Design review of a minibinder against asparagine synthetase B

The target is a Bacteroidota protein annotated as asparagine synthetase B, and the sequence used here may be a single domain of it.

Target sequence: MKTKALLLLMLVTFIGYGQKSPAETAEGTVDGVHITIDYGSPRVNGRTIYGNLVPYGKIWRAGANKNTTIKFDKEVSIEGKKIPAGKYGFFIIPNENGSWTAIFNKKNDGWGAYDYKESDDALRLDVEAHNTDENKEELMFKVTEDAIKFAWADKYLKLKLK

The binder has 75 residues arranged in three helices.

Starting sequence: SNEMDKMVMNFAEYMISFGAKAQKKEVDMEQVGEIIKMNLEEALKDAGSIEDLSFEQIKEFIENLRKALNKLLEQ

The predicted pose of the binder on its target:
């Protein structure tokens, strides 16, 4: 009885210490393919992101909470490469040289990057990371008429679907 | 029960050690909180409170949570 309460108190203390990131959904249609992106939206909160919180050269969950997922209801071409319909875990490897890797992984129900295995990749894309004009406090995905866009802090990516 | 007390105290010792390791490795503490919250919500999905959970349900919850937290330290 009291022991279960102590366990809960200890866990709540750890939970309260962590900063909350809202769950978000981005949706759109490109050439008849419906795209749904579910992700957690962390904030910069005065931190140094790329090269610190998000190290260069390491796999990154590109979000918060449960893994970012990107779902396509039909086969789609991304940067000239085809990927079947399905729901994919999405990851990024940031690189200091400006050529970042975007990864669509068949394992879509993990938490953070610790469940990631390269052997589960369905698609890997090298894309140019661009500097944002202003700090993007909230991590955000958008589906435009021709692309999936990602932005957080001082970097953005554009994954062309056409 | 005495078995419940031992299990929870063992887990408390684990969490203290984990906290120290996570701090040294600069683990994202928001992610730690998120993992704990997710696992707690799953354990409580069919219960009104933690007091409703059996010894076996608490054991399974602790085992699952330790696995998830250990994986985080491996990154």
């Amino acid at each position: 009885m009291k022991t279960k309460a102590l366990l809960l108190l200890m866990l709540v203390t750890f939970i309260g210490y962590g900063q909350k990131s809202p769950a978000e959904t981005a949706e759109g249609t490109v050439d008849g393919v419906h795209i749904t992106i579910d992700y957690g939206s962390p904030r910069v909160n005065g931190r140094t992101i790329y090269g610190n919180l998000v190290p260069y050269g390491k796999i990154w969950r590109a979000g918060a909470n449960k893994n970012t997922t990107i779902k396509f209801d039909k086969e789609v071409s991304i940067e000239g490469k085809k990927i079947p319909a399905g729901k994919y875990g999405f990851f990024i490897i940031p690189n200091e040289n400006g050529s970042w890797t975007a990864i669509f992984n068949k394992k879509n129900d993990g938490w953070g990057a610790y469940d990631y295995k390269e052997s589960d990749d369905a698609l890997r894309l090298d894309v140019e990371a661009h500097n944002t004009d202003e700090n993007k406090e909230e991590l955000m995905f958008k589906v435009t008429e021709d692309a999936i866009k990602f932005a957080w802090a001082d970097k953005y990516l554009k994954l062309k679907l056409k | 029960s005495n078995e419940m007390d031992k299990m929870v105290m063992n887990f408390a010792e684990y969490m203290i050690s984990f906290g120290a390791k996570a701090q040294k490795k600069e683990v994202d503490m928001e992610q730690v909180g998120e993992i704990i919250k997710m696992n707690l919500e799953e354990a409580l999905k069919d219960a009104g409170s933690i007091e409703d959970l059996s010894f076996e349900q608490i054991k399974e919850f602790i085992e699952n949570l330790r696995k998830a937290l250990n994986k985080l330290l491996e990154q």

The site on the target has two parts. One is a largely hydrophobic helical stretch near the N-terminus, including T3, K4, L6, L7, M10, L11, F14 and I15. The other is a group of loops, where the aromatic W111 and Y114 lie among polar and charged residues such as Q19, R47, R61, N65, D109 and D115.

All structures and outcomes here come from computation, and none was measured in an experiment. Each mutant is made from, and compared with, the best design so far, called the parent sequence. Mutations always refer to the binder. The starting design has no reliable modelled position on the target.

With G19M/I35T/Q57E, predicted binding comes out about equal to that of the parent sequence. The mutations add a hydrophobic side chain to helix 1, make a helix 2 position more polar and put a negative charge on helix 3. Neither design docks convincingly, so there are no contacts to interpret, and the starting design remains the parent.

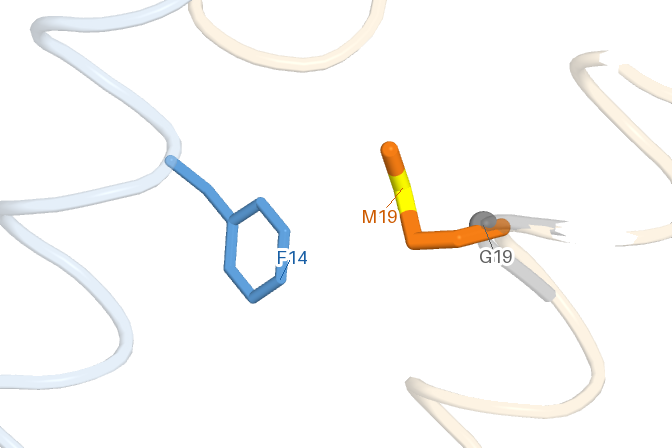
G19M is shown with target F14, the old binder laid onto the new pose, with the old side chain gray, the new one orange and target residues blue. Here and below, any dashes link polar atoms that lie close in one sampled model; a bond that most other predictions lack is treated as absent in the text.

G33W/I36W/L65M leaves the design a weaker predicted binder. Two bulky tryptophans arrive about a turn apart on helix 2, along with a flexible methionine on helix 3. Large aromatic rings can bury much surface when they have room, but this mutant also lacks a dependable pose, so the cause of the decline is unclear. The mutations are dropped.

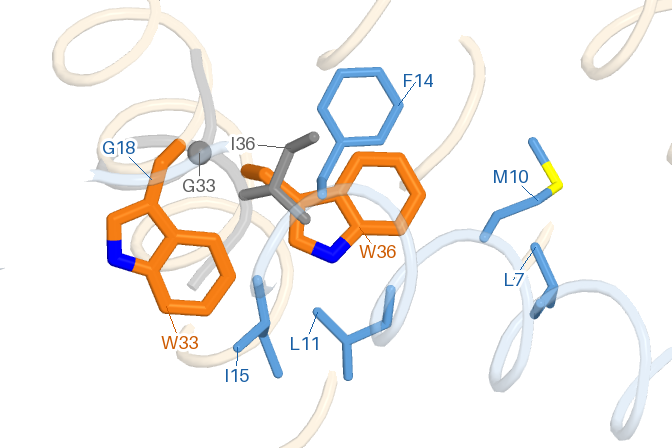
I36W and G33W are shown with target L7, M10, L11, F14, I15 and G18.

The predicted affinity conferred by G33A/E41H/E42Y exceeds that of the parent sequence. The binder now takes a defined position, with all three new helix 2 residues touching the target. A33 rests against target I15. H41 lies against target K66 and W111 and hydrogen bonds to the backbone of D109. Y42 contacts target W111, Y114 and D115, making hydrogen bonds to D115 and the W111 backbone.

Rings with polar groups plausibly suit this aromatic, acidic loop better than two glutamates, which its aspartates could repel. Alanine also favors a helix more than glycine does. The individual contributions cannot be separated here, and all three mutations enter the parent sequence.

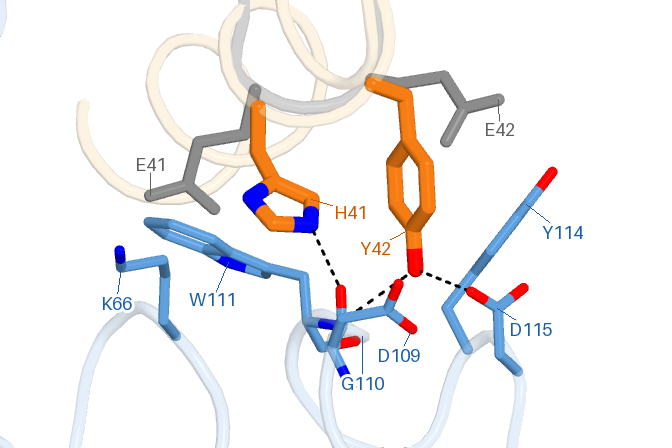
E42Y and E41H are shown with target K66, D109, W111, Y114 and D115, the old binder laid onto the new pose.

K37A/H41A/E74A leaves the modelled hold on the target looser than the parent's. In the parent, K37 on helix 2 lies against target I15 and W111 and hydrogen bonds to N65, whereas E74 on helix 3 makes no consistent contact. Alanine is too short to replace either K37 or H41, and the pose becomes uncertain. Trimming two neighbors of target W111 is the likely cost, and the mutant is set aside.

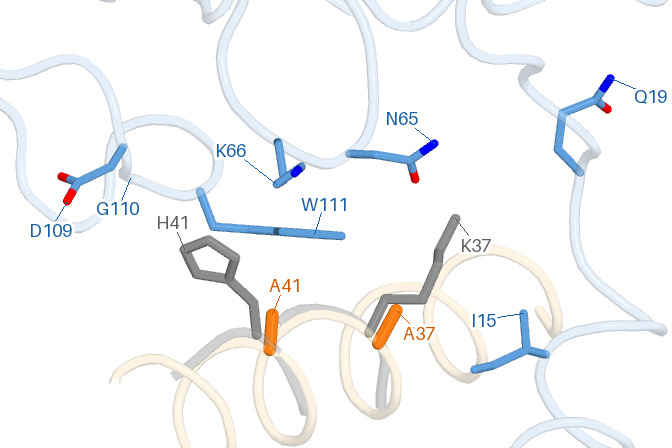
K37A and H41A are shown with target I15, N65, K66, D109 and W111, the mutant laid onto the parent's pose.

F18Y/E30R/L65V makes for a weaker binder in the prediction, with no reliable placement, and is not kept. In the parent, F18 on helix 1 grazes target F14, L65 on helix 3 contacts target L11, and E30 on helix 2 touches target Q19 and forms a salt bridge with R47. Facing that arginine with another could turn attraction into repulsion, although the two changes beside the hydrophobic helix may also contribute.

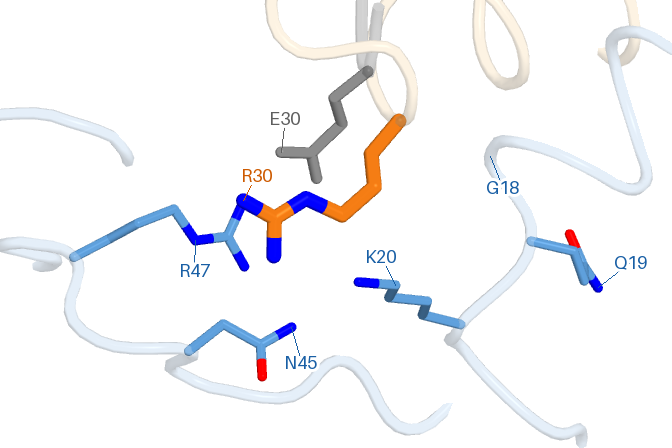
E30R is shown with target G18, Q19, K20, N45 and R47.

With A33L/E34Q/I58T, computed binding comes out far weaker than for the parent sequence. The parent's E34, on helix 2, forms a salt bridge with target R61 and both touches and hydrogen bonds to W111. Glutamine gives up the charge for that bridge. Leucine may crowd the spot where A33 meets target I15, and threonine offers target L7 less hydrophobic surface than I58 on helix 3 does. Any of these could explain why the docking becomes uncertain, and none is retained.

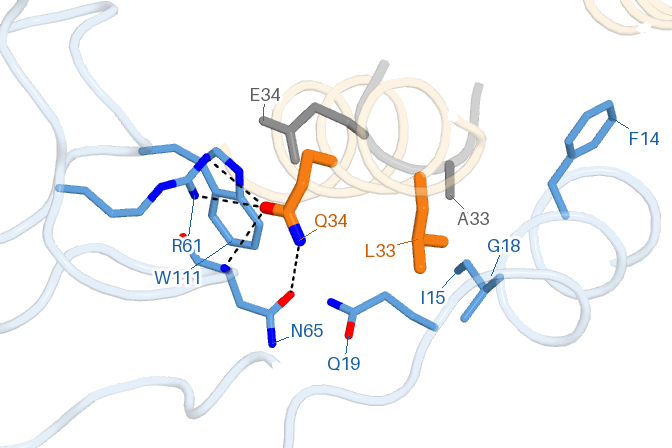
E34Q and A33L are shown with target I15, R61, N65 and W111.

The affinity expected from H41L trails that of the parent sequence, so histidine stays. This single mutation is enough to leave the binder without a well-defined pose. Leucine could in principle lie against target W111, but its side chain cannot hydrogen bond to the D109 backbone. The inference is that position 41 needs more than hydrophobic bulk, perhaps both the flat ring and the polar nitrogen of histidine.

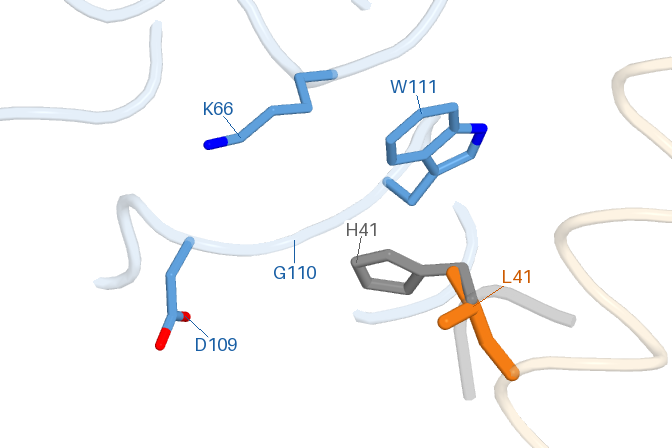
H41L is shown with target K66, D109, G110 and W111.

G19M/K37R/H41E loosens the binder's predicted hold relative to the parent. G19 on helix 1 only brushes target F14 in the parent, and the mutant cannot be placed with confidence. Arginine keeps the charge of K37 but brings a broader tip toward target I15 and W111. Glutamate replaces the H41 ring with an acid near target D109, a plausible liability that is not isolated here. The parent is unchanged.

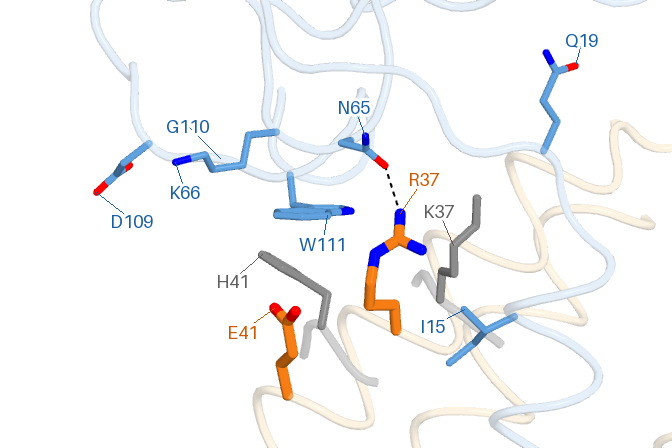
K37R and H41E are shown with target I15, N65, K66, D109 and W111.

E34D leaves the design a far stronger predicted binder. Aspartate keeps the salt bridge to target R61 and the hydrogen bond to W111 with one methylene less, though it no longer packs against the tryptophan. Elsewhere, binder D28, in the loop before helix 2, gains a salt bridge to target R47, while binder H41 loses contact with target K66. The shorter acid may let helix 2 sit more favorably, and it has less flexibility to lose on binding. E34D is carried forward.

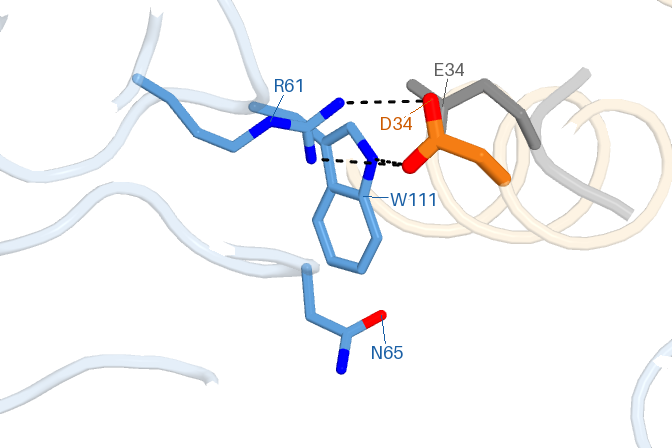
E34D is shown with target R61, N65 and W111.

With H41Q/Y42K/E56D, modelled binding comes out far weaker than for the new parent sequence. Neither Q41 nor K42 stays in contact with the target, so the bonds and packing that the two rings made with target D109, W111, Y114 and D115 disappear. Position 56 on helix 3 has no lasting contact before or after, which points toward the rings as the cause. Binder D28 also loses its bridge to target R47. New hydrogen bonds from binder E30 to the backbone of target K20 and S21 do not compensate, and the mutant is discarded.

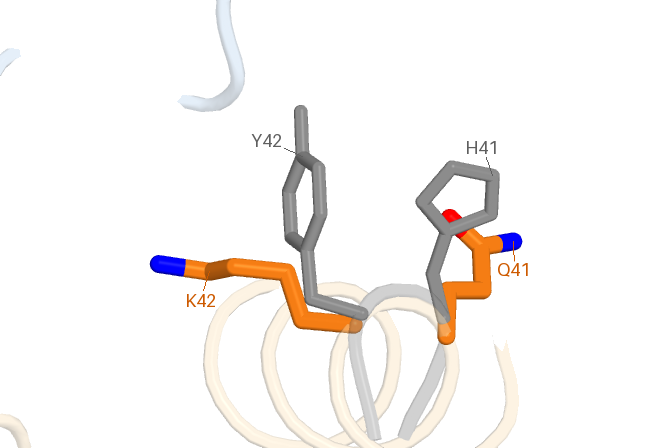
Y42K and H41Q are shown with the old binder laid onto the new pose and no target residue near enough to draw.

The computed affinity of M7L/M38Q/Y42K falls far below the parent's. M7 on helix 1 has no regular target partner, but M38 on helix 2 lies against target W111 and Y114, as does Y42. Making these two positions polar and charged probably strips the target's rings of their packing partners. With no trustworthy pose for the mutant, that remains an inference. The parent stands.

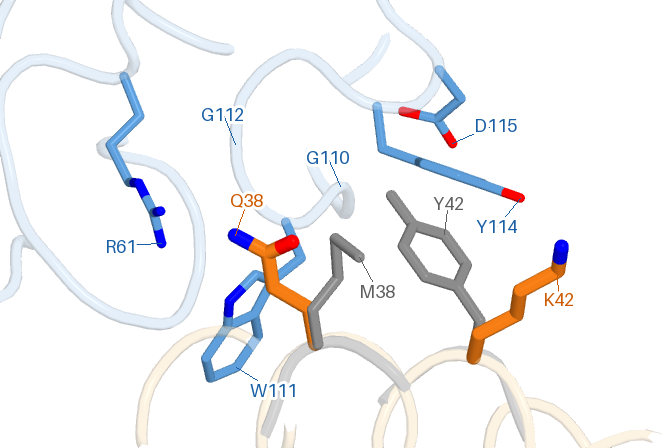
Y42K and M38Q are shown with target R61, W111, Y114 and D115, the mutant laid onto the parent's pose.

D34W/E51M/F61L leaves the predicted hold far looser and is rejected. W34 finds contacts with target N65, K66 and W111, including a hydrogen bond to the N65 backbone, but gives up the R61 salt bridge and the hydrogen bond to W111. Binder E30 also loses its bridge to target R47. In the loop before helix 3, M51 keeps the contacts with target K4 but loses a hydrogen bond to the A5 backbone. On helix 3, L61 only skims target L7 and L11, where F61 sat against L11. The new packing seems a poor trade for these combined losses.

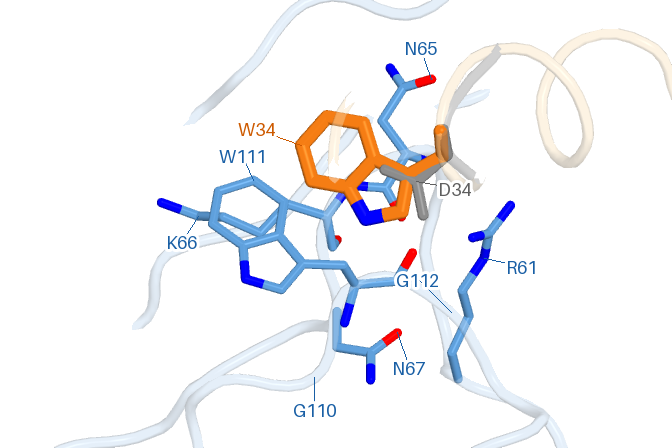
D34W is shown with target R61, N65, K66 and W111, the old binder laid onto the new pose.

M38F alone yields a far weaker binder in the prediction. Methionine contacts target W111 and Y114, and a phenylalanine might seem a natural partner for both, yet the mutant has no dependable docked position. The space probably suits a slender, flexible chain that can bend around the rings better than it suits another rigid ring. M38 is retained.

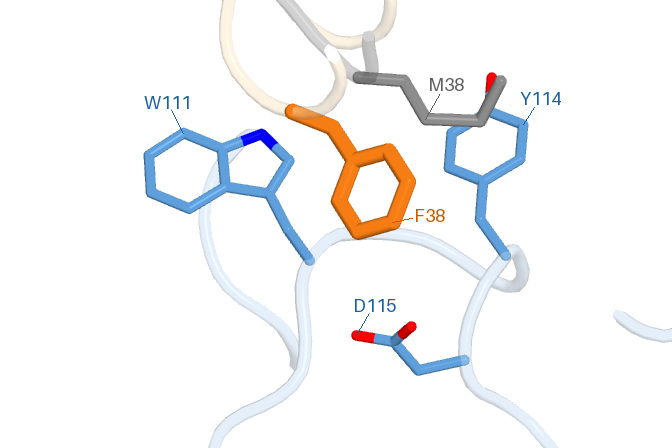
M38F is shown with target W111, Y114 and D115.

With N2K/K37M/H41E, predicted binding comes out far weaker than for the parent sequence. Position 2 on helix 1 makes no persistent contact in either form. M37 still lies against target I15 and W111 but lacks lysine's hydrogen bond to N65, while E41 scarcely reaches target W111 and loses the bond to D109. The binder shifts, bringing A33 onto target G18 but breaking the salt bridges to target R47 and the bond from D34 to target W111. H41E is a reasonable suspect given the H41L result, though the effects are mixed together here. The mutant is not kept.

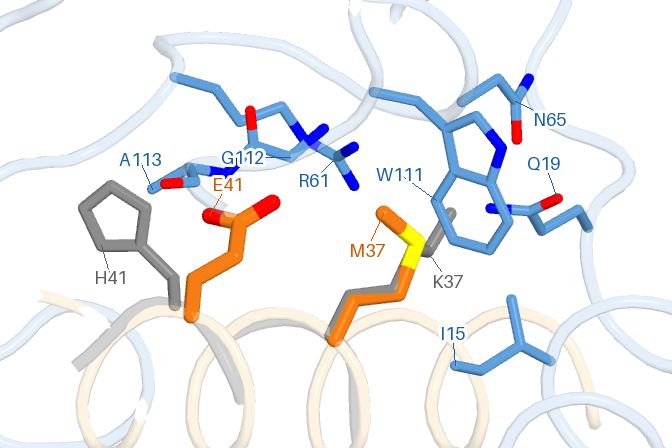
K37M and H41E are shown with target I15, Q19, R61, N65 and W111, the old binder laid onto the new pose.

The modelled affinity conferred by V8Y trails the parent's by a wide margin. On helix 1, V8 contacts target T3 and L7, and tyrosine keeps both while adding K4. Binder F18 and M29 gain contact with target F14, but binder F11, L40 and I50 lose target M10, L8 and K4, respectively. The larger ring may disturb the fit along the target helix, although the contacts do not fully explain so large a drop. Valine stays.

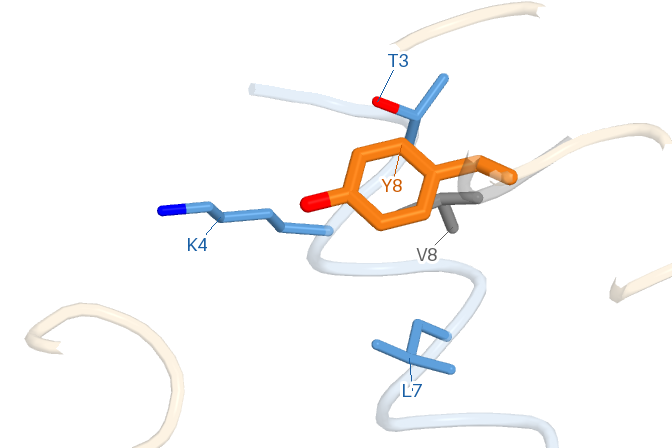
V8Y is shown with target T3, K4 and L7.

A12I/K37M/E51Y leaves the predicted hold on the target tighter than the parent's. On helix 1, I12 contacts target L6, where alanine touched M10. M37 gives up the hydrogen bond to target N65 but keeps I15 and W111 and adds Q19, suggesting that lysine's hydrocarbon stem matters more here than its charge. Y51 retains the backbone hydrogen bond and packing with target K4, and rests against A5 instead of hydrogen bonding to it.

Binder F18 and M29 also gain target F14, and A33 gains target G18, while binder F11, E30 and L40 lose target L11, Q19 and L8, respectively. K37M and the same F14 contacts each also appear in a mutant predicted to be far weaker, so neither guarantees improvement. The three mutations are carried forward together.

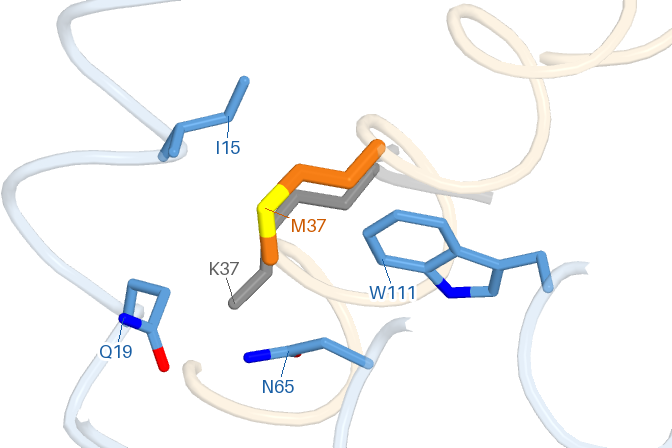
K37M is shown with target I15, Q19, N65 and W111.

The best design overall is A12I/G33A/E34D/K37M/E41H/E42Y/E51Y. It is predicted to bind far better than the starting design, and its interface is modelled with confidence.

Final sequence: SNEMDKMVMNFIEYMISFGAKAQKKEVDMEQVADIIMMNLHYALKDAGSIYDLSFEQIKEFIENLRKALNKLLEQ

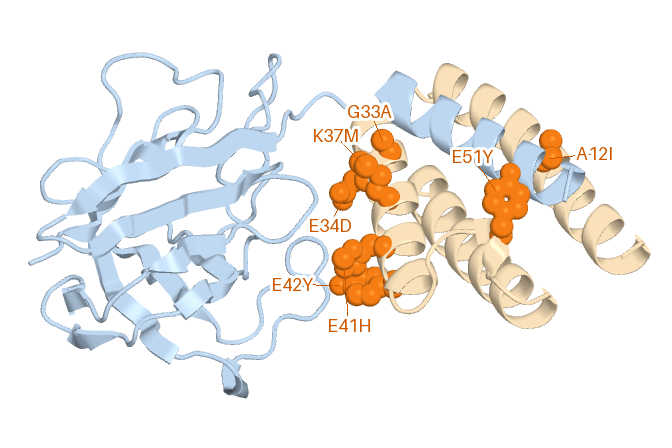
The final complex is shown with the target pale blue, the binder pale orange and the side chains that differ from the start as orange spheres.

The predictions favor a binder whose helix 2 fits closely around target W111. The clearest preferences, each tested by a single mutation, are aspartate over glutamate at position 34 facing target R61, methionine over phenylalanine at 38 against target W111 and Y114, and histidine over leucine at 41 reaching the target D109 backbone. Combined mutations support, less directly, tyrosine at 42 toward target D115, a small residue at 33 and an unbranched, largely hydrophobic chain at 37. Acids at binder positions 28 and 30 pair with target R47.

Along the target's N-terminal helix, the favored design presents a hydrophobic surface that includes binder V8, F11, I12, M15, F18, M29, I36, L40 and F61, with backbone hydrogen bonds from binder Y51 and L53 to target K4. The predictions argue against bulky rings at positions 8 and 38 and, on the evidence of combined mutations, against removing the acids at 30 and 34, placing an acid at 41 or putting lysine at 42. They favor side chains matched in size and polarity to each part of the site over larger ones that simply touch more of it.